Ranked variants of an antibody Fv against a PepSY domain-containing protein

The target is a PepSY domain-containing protein from Bacillota: MNELYEAIEKKIKDAGYPRNISGADVYDDICDQIDGKDKGEYILLSKFEDDVVFEYHITIQEEDFNLGILKMKTPEGEFVADFDA

The starting Fv, with VH and VL each numbered sequentially: VH: EVQLLESGGGLVQPGGSLRLSCAASGFTAYVIAMSWVRQAPGKGLEWVSSIDDDSGDIYYADSVKGRFTISRDNSKNTLYLQMNSLRAEDTAVYYCARELKYIRGGRKYTVVWGQGTTVTVSS VL: QAVLTQPASLSASPGASASLTCTLRSGILSFLSFVYWYQQKPGSPPQYLLRYQSDSRKQQGSGVPSRFSGSKDASANAGILLISGLQSEDEADYYCMIKDIGARVFGGGTKLTVL

Here is the predicted structure of the unmutated complex.
Amino acid sequence: MNELYEAIEKKIKDAGYPRNISGADVYDDICDQIDGKDKGEYILLSKFEDDVVFEYHITIQEEDFNLGILKMKTPEGEFVADFDA
Amino acid sequence: EVQLLESGGGLVQPGGSLRLSCAASGFTAYVIAMSWVRQAPGKGLEWVSSIDDDSGDIYYADSVKGRFTISRDNSKNTLYLQMNSLRAEDTAVYYCARELKYIRGGRKYTVVWGQGTTVTVSS
Amino acid sequence: QAVLTQPASLSASPGASASLTCTLRSGILSFLSFVYWYQQKPGSPPQYLLRYQSDSRKQQGSGVPSRFSGSKDASANAGILLISGLQSEDEADYYCMIKDIGARVFGGGTKLTVL
């Protein structure tokens, strides 16, 4: 799974997100957010820091999930990572 | 370290009301969820109510729906449980619990529990 | 509403291992679901031990010894708490929990006795 975490981290950095971020921490946050939810499509908000909000566009499937769009709203601006591209 | 302290328990007659408080202290951590969990004498843990901090969604156990109201005051770092129409079967120790992630040091997940406050509903 | 079943009691010798099961009685325990584990000693509040989703996604509570570990048994539709190298202080009640559409569902608890 190190390749997955590195890919997440790279997509976020390539989107111009200006702060340090761990791909593993993002994946962990998604897993926290989806724990106990049914299959379906979701837009989930997570407060990463007092001034940073992540918006996850997620499809939950039977045994996995797909992250499509991640919007990262910060005082420095809004940054968008597209994991479907 | 985050510490939780419940208060507001006591002896109340059936049909009465109580308001429980859970004050949090210690350094700031990211809150994922806040919950009330109760334990009747000699029994196991029973979930009562939760607030998911991220979405603000509120959930109740069927046994308390319509009688209990969970709320929070973020400026006081305090979670509340308003308990109305109390019944004998509500007699328990009431715990608050918080799911936390520490932002510094790699967002380590933990759950912190309070010491509990006792509610006794007796005629 | 989901129901989690735990054996009411379990006994094991010091130095041995104990395997505490937490079986979901309806539906399938998803690969994505965390199983949460708590320890409670008499007269004390519960304490968080660990949670387990998968071998790549698990988290130990602060100060919880590595001899406590979580797993899942898909064929049994169950979460498992393994305690190796049992010590007398491990004698306690153990509760599992899962989230179900925001609700938190606790098992009935297992009283572990270390003889």

All structures and outcomes here are computed predictions, unverified by measurement.

Step 1. Is VL p.Ile101Asn, in CDR-L3, predicted to be better than the starting sequence, worse, or tied?

Result: Better, by a large margin. Isoleucine lies against target Asp38 and shares a backbone hydrogen bond with target Gly36. Asparagine keeps that bond and adds hydrogen bonds to both the side chain and backbone of Asp38, so an amide probably suits this polar loop better than a hydrocarbon. Elsewhere, VH Asp54 gains a bond to the backbone of target Lys47. This variant becomes the parent sequence, on which further changes are made.

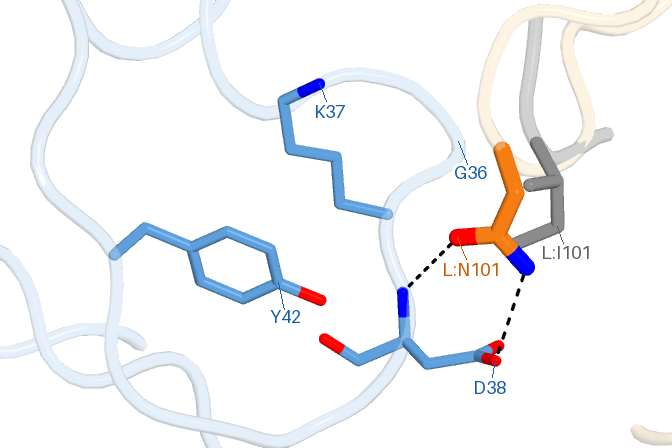
VL p.Ile101Asn, with the old side chain gray, the new one orange, and target Gly36, Lys37, Asp38 and Tyr42 blue. Throughout, dashed lines are the polar contacts of just the one model drawn; the discussion ignores those that don't recur across predictions.

Step 2. Which is expected to bind more tightly, the parent sequence or its CDR-H1 variant VH p.Tyr30Gln?

Result: Neither; they look equivalent. Tyrosine only grazes target Lys47 and Phe48 here, and glutamine grazes Lys47, so there seems little to lose. Tyrosine stays.

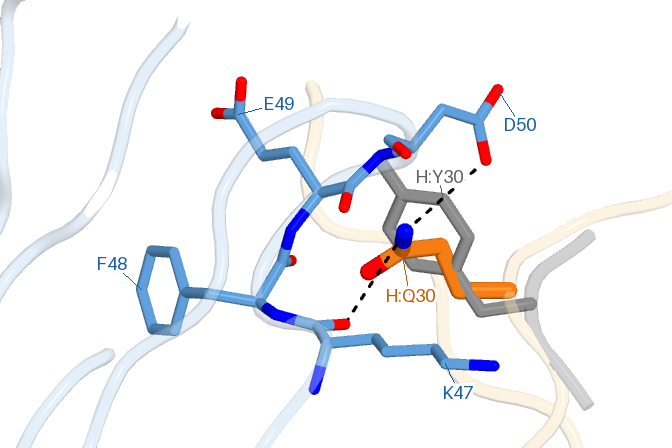
VH p.Tyr30Gln beside target Lys47 through Asp50.

Step 3. Is VH p.Lys101Met, in CDR-H3, likely to harm binding?

Result: No, it is predicted to be neutral. Lysine forms salt bridges with target Asp29 and Asp32, whereas methionine hardly reaches Asp32. VH Arg107 picks up a bridge to Asp29, which may compensate. Lysine is retained.

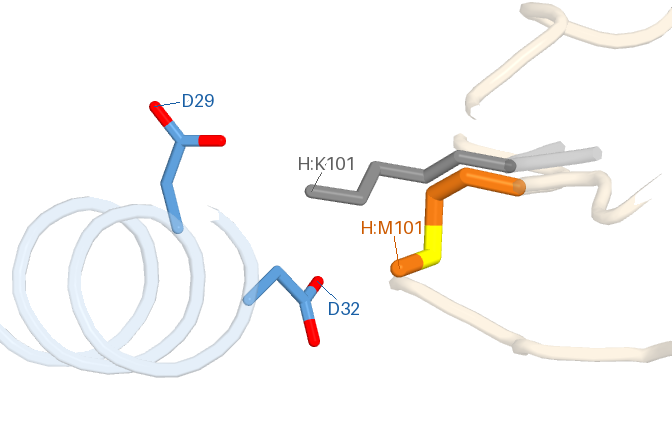
VH p.Lys101Met with target Asp29 and Asp32.

Step 4. Better, worse or tie: what is the prediction for VL p.Leu32Asn, in CDR-L1?

Result: Much worse. Leucine rests against target Ile34, Glu63 and Asp64. Asparagine keeps only Ile34, and VL Ser30 loses its hydrogen bond to the backbone of target Glu62. Even acidic residues offer carbon surfaces, and a nonpolar side chain appears to hold this loop better. The change is dropped.

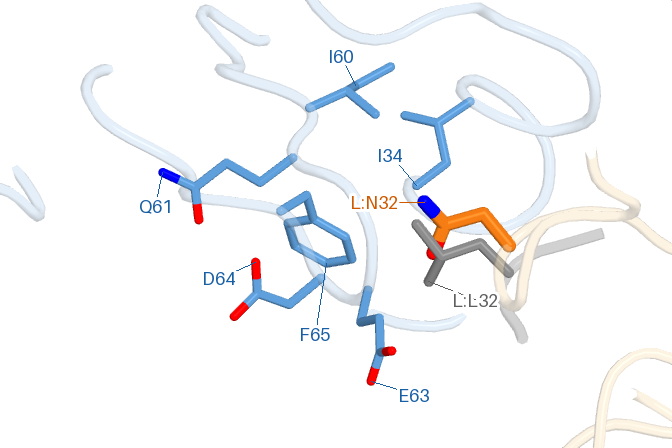
VL p.Leu32Asn among target Ile34, Glu63, Asp64 and their neighbors.

Step 5. Set VH p.Tyr30Pro, in CDR-H1, beside the parent sequence: which has the tighter modelled binding?

Result: Neither. Tyrosine's faint contact with target Lys47 and Phe48 disappears, and proline finds no lasting partner, while VH Lys108 gains a salt bridge to target Asp25. The position seems tolerant in this background, and the parent sequence stands.

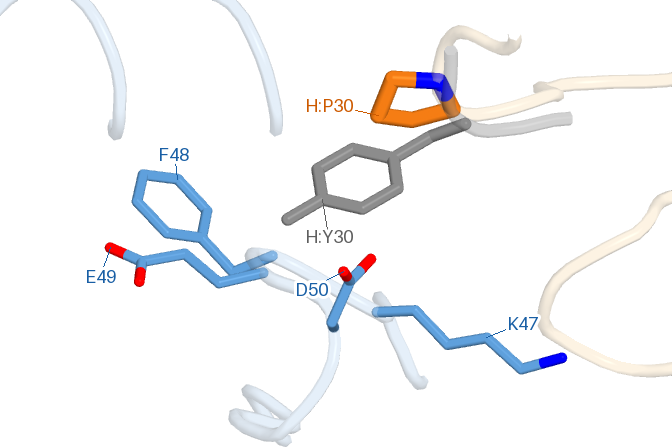
VH p.Tyr30Pro with target Lys47 through Asp50.

Step 6. Should we expect VL p.Ser30Asn, in CDR-L1, to hurt binding?

Result: No, the predicted effect is neutral. Both small polar residues hydrogen-bond to the backbone of target Glu62, apparently doing the same job. Serine remains.

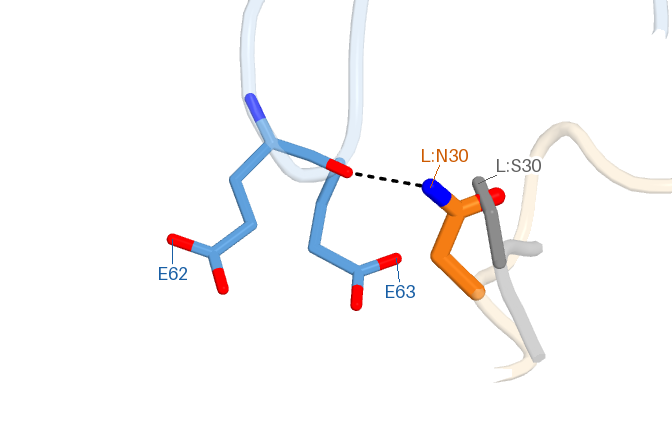
VL p.Ser30Asn beside target Glu62 and Glu63.

Step 7. How would you tag VL p.Ser33Asn, also in CDR-L1: better, worse or tie?

Result: A predicted tie. Serine merely brushes target Asp35. Asparagine brushes Gly36 as well but forms no firm interaction, and it is not kept.

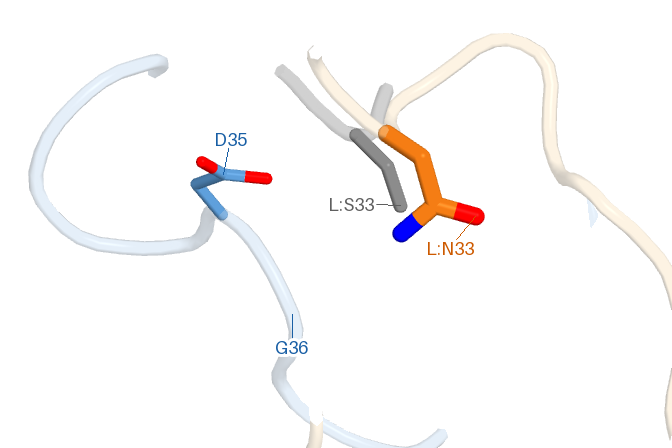
VL p.Ser33Asn near target Asp35 and Gly36.

Step 8. Which is predicted to hold the target more tightly, the CDR-H3 variant VH p.Arg107Tyr or the parent sequence?

Result: The variant. Arginine has no stable contact, despite the acidic surface nearby. Tyrosine lies along target helix residues Asp25, Asp28 and Asp29, hydrogen-bonds to Asp32, and bonds through its backbone to Asp25. A broad ring with a polar tip may fit this helix better than a flexible charge does. In addition, VH Lys101 gains hydrogen bonds to target Ser46 and the Lys47 backbone, and VH Asp54 settles against target Leu45. The change joins the parent sequence.

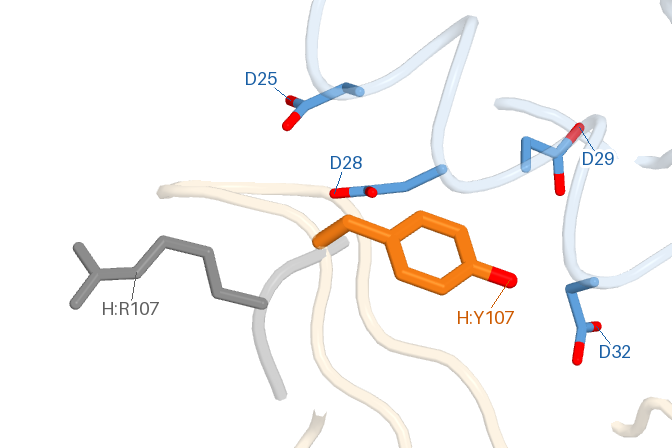
VH p.Arg107Tyr with target Asp25, Asp28, Asp29 and Asp32.

Step 9. Is binding likely to suffer from VL p.Phe34His, in CDR-L1?

Result: No, it is computed to be about the same. Either ring sits against target Cys31 and Asp35, with a backbone hydrogen bond to Asp35. Histidine adds another bond to Asp35, perhaps offset by the cost of shedding water. Phenylalanine stays.

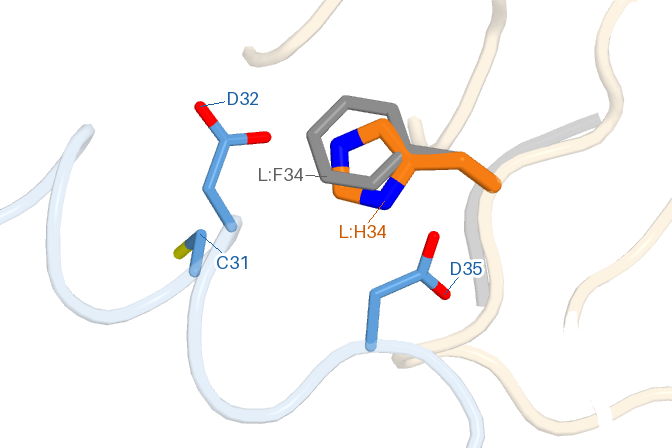
VL p.Phe34His beside target Cys31, Asp32 and Asp35.

Step 10. Does VH p.Arg104Ser, in CDR-H3, come out better, worse or tied in the predictions?

Result: Worse. Arginine's salt bridge with target Asp50 gives way to a hydrogen bond from serine's backbone to target Asp25. VH Tyr30 loses the contacts it has by now with target Glu49 and the Asp50 backbone, and VH Asp53 loses a salt bridge to target Lys47. These wider losses may explain the decline. Arginine is kept.

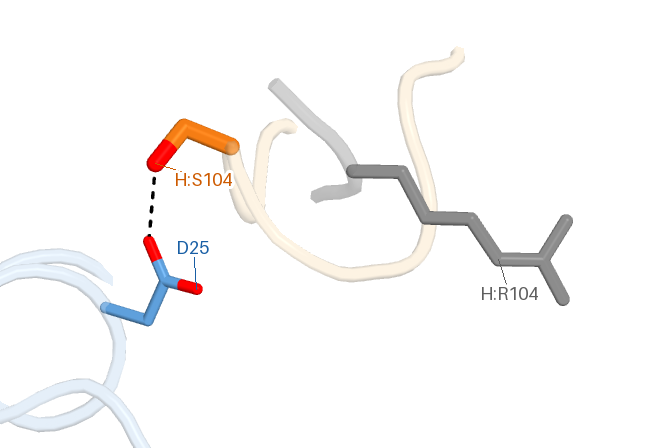
VH p.Arg104Ser near target Asp25, with the old binder laid onto the new pose.

Step 11. Between the parent sequence and VL p.Asp100Leu, in CDR-L3, which has the stronger predicted binding?

Result: The parent sequence, which therefore stands. Both aspartate and leucine only skim target Gly36, so the contacts do not explain the difference.

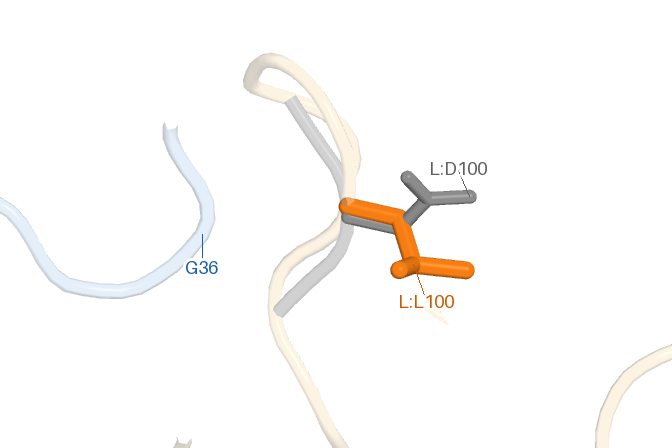
VL p.Asp100Leu near target Gly36.

Step 12. Is the framework change VL p.Arg51Gly likely to be harmful?

Result: Yes, and the predicted harm is large. Arginine forms a salt bridge with target Asp32, and glycine has no side chain to replace it. VH Tyr30, VH Asp54 and VL Lys99 also lose contacts with target Asp50, Leu45 and Asp35, respectively, suggesting that this arginine helps seat both chains. The change is rejected.

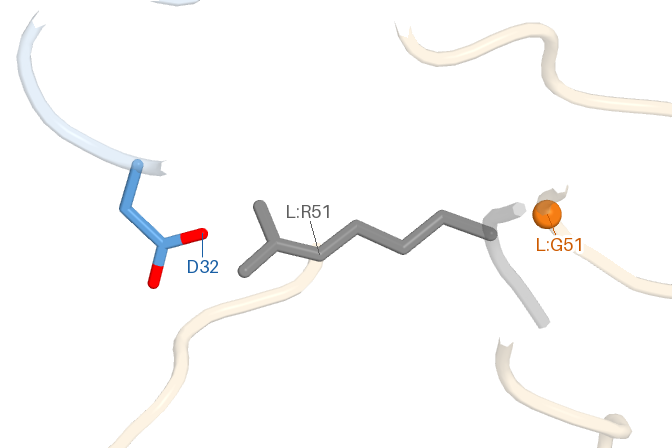
VL p.Arg51Gly with target Asp32.

Step 13. Which tag fits VH p.Arg104Ile, in CDR-H3: better, worse or tie?

Result: A computed tie. Isoleucine gives up the bridge to target Asp50 and makes no lasting contact, so losing that bridge cannot alone explain step 10. A bulkier residue may support the loop in a way serine does not. Arginine remains.

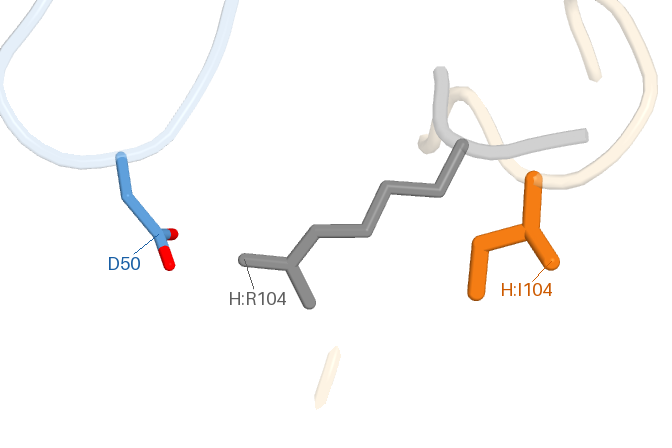
VH p.Arg104Ile with target Asp50.

Step 14. Which would you expect to bind more tightly, VL p.Leu32Asp, in CDR-L1, or the parent sequence?

Result: The parent sequence, by a wide predicted margin. The variant cannot be placed reliably on the target, so its contacts are unknown. Leucine nestles against target Ile34, Glu63 and Asp64, where aspartate would plausibly lose packing and repel the two acids. Leucine stays.

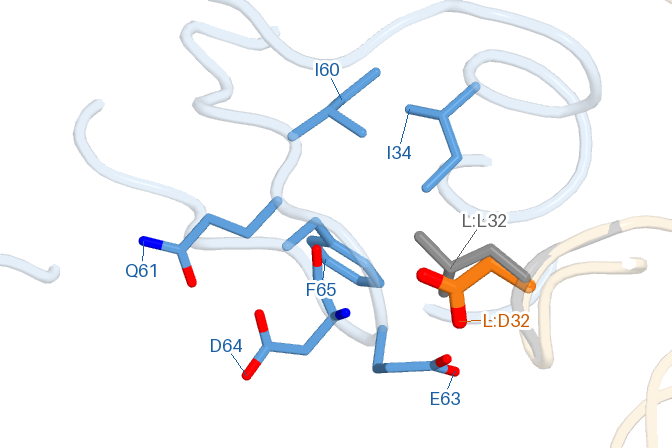
VL p.Leu32Asp laid onto the earlier design's pose, among target Ile34, Glu63, Asp64 and their neighbors.

Step 15. Is VH p.Asp54Val, in CDR-H2, likely to damage binding?

Result: No, it is predicted to help. Aspartate touches target Leu45 and hydrogen-bonds to the Lys47 backbone. Valine trades that bond for packing along target Leu45, Ser46 and Lys47, and VH Tyr107 gains a hydrogen bond to target Asp29. A compact nonpolar group probably suits this strand better. The change enters the parent sequence.

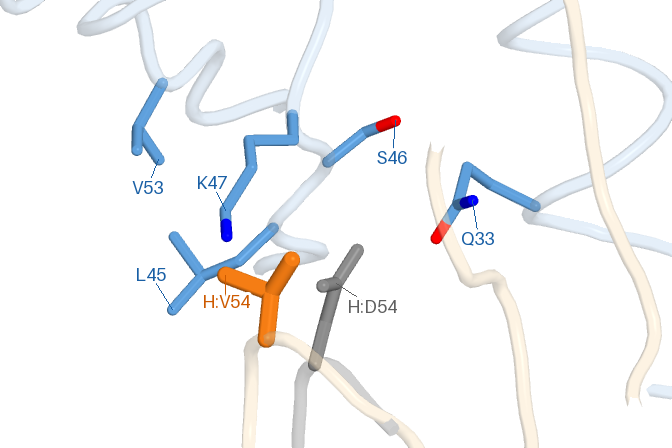
VH p.Asp54Val with target Gln33, Leu45, Ser46, Lys47 and Val53.

Step 16. For VL p.Ser33Glu, in CDR-L1, is the prediction better, worse or tie?

Result: Tie. Serine scarcely meets target Asp35, while glutamate brings a like charge close to it. Water may screen the repulsion. The change is not adopted.

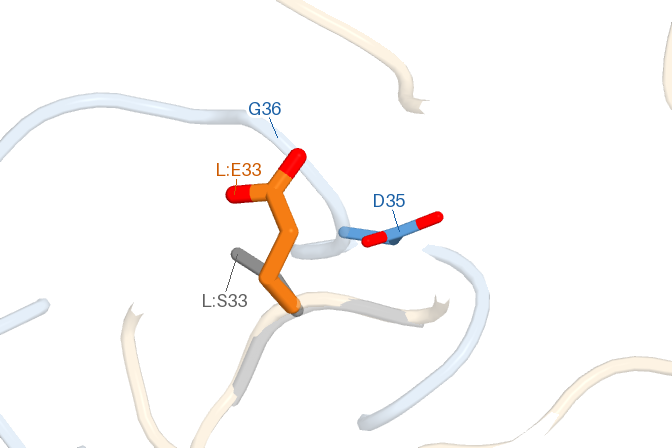
VL p.Ser33Glu near target Asp35 and Gly36.

Step 17. Compare VL p.Leu32Met, in CDR-L1, with the parent sequence: which is modelled to bind more tightly?

Result: Neither; they look alike. Methionine loses leucine's contact with target Ile34 but still lies against Glu63 and Asp64. Asparagine shows the opposite pattern in step 4, which suggests that packing on the loop matters more. Leucine is retained.

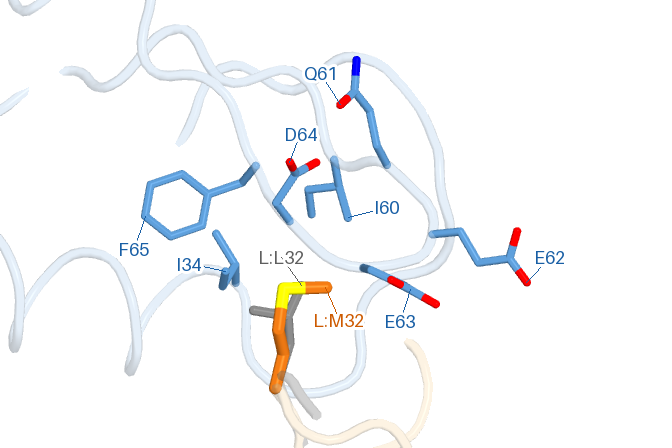
VL p.Leu32Met among target Ile34 and Ile60 through Phe65.

Step 18. Is VL p.Ser33Asp, in CDR-L1, expected to impair binding?

Result: No, it is predicted to be neutral. Serine's glancing contact with target Asp35 becomes a close approach of like charges, with no evident cost, as with glutamate. Serine stays.

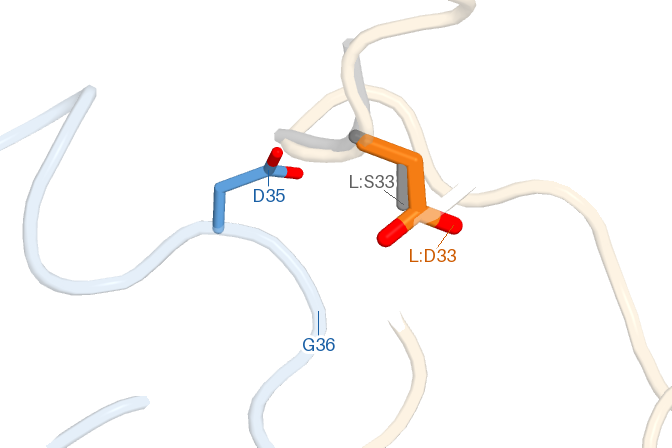
VL p.Ser33Asp beside target Asp35 and Gly36.

The best design overall carries VL p.Ile101Asn/VH p.Arg107Tyr/VH p.Asp54Val. It is predicted to be far better than the start, with a confidently modelled interface.

Its sequence: VH: EVQLLESGGGLVQPGGSLRLSCAASGFTAYVIAMSWVRQAPGKGLEWVSSIDDVSGDIYYADSVKGRFTISRDNSKNTLYLQMNSLRAEDTAVYYCARELKYIRGGYKYTVVWGQGTTVTVSS VL: QAVLTQPASLSASPGASASLTCTLRSGILSFLSFVYWYQQKPGSPPQYLLRYQSDSRKQQGSGVPSRFSGSKDASANAGILLISGLQSEDEADYYCMIKDNGARVFGGGTKLTVL

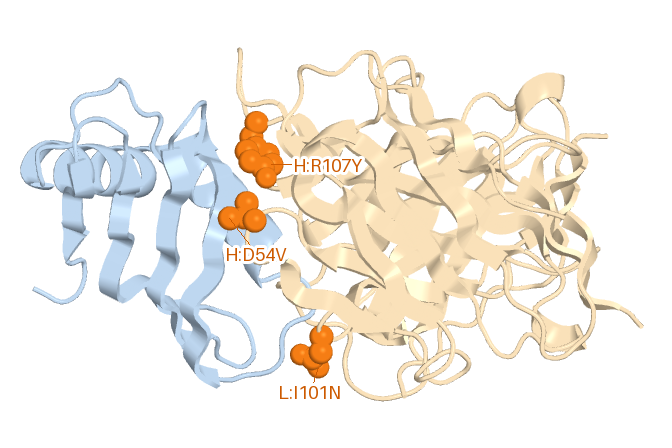
The whole final complex, with the target pale blue, the binder pale orange and the side chains that differ from the start as orange spheres.

What, then, does this target want? Although its surface is acidic, the predictions favor close packing and hydrogen bonds from uncharged residues at several sites: an amide at VL 101 for target Asp38, tyrosine at VH 107 along the helix from target Asp25 to Asp29, and a compact nonpolar residue at VH 54 against target Leu45 to Lys47. They also favor keeping VL Arg51 paired with target Asp32, and leucine or methionine at VL 32 against target Glu63 and Asp64. VL Tyr36, VL Arg57, VL Lys99 and VH Ile103 contribute modelled contacts too, but no step tests them.

The predictions argue against asparagine or aspartate at VL 32, glycine at VL 51, serine at VH 104 and, for unclear reasons, leucine at VL 100. They leave latitude at VL 30, 33 and 34, and at VH 30 and 101, although those two are tested only before their final contacts form. Positive charge appears valuable at particular sites, and a salt bridge alone does not show that a residue is needed.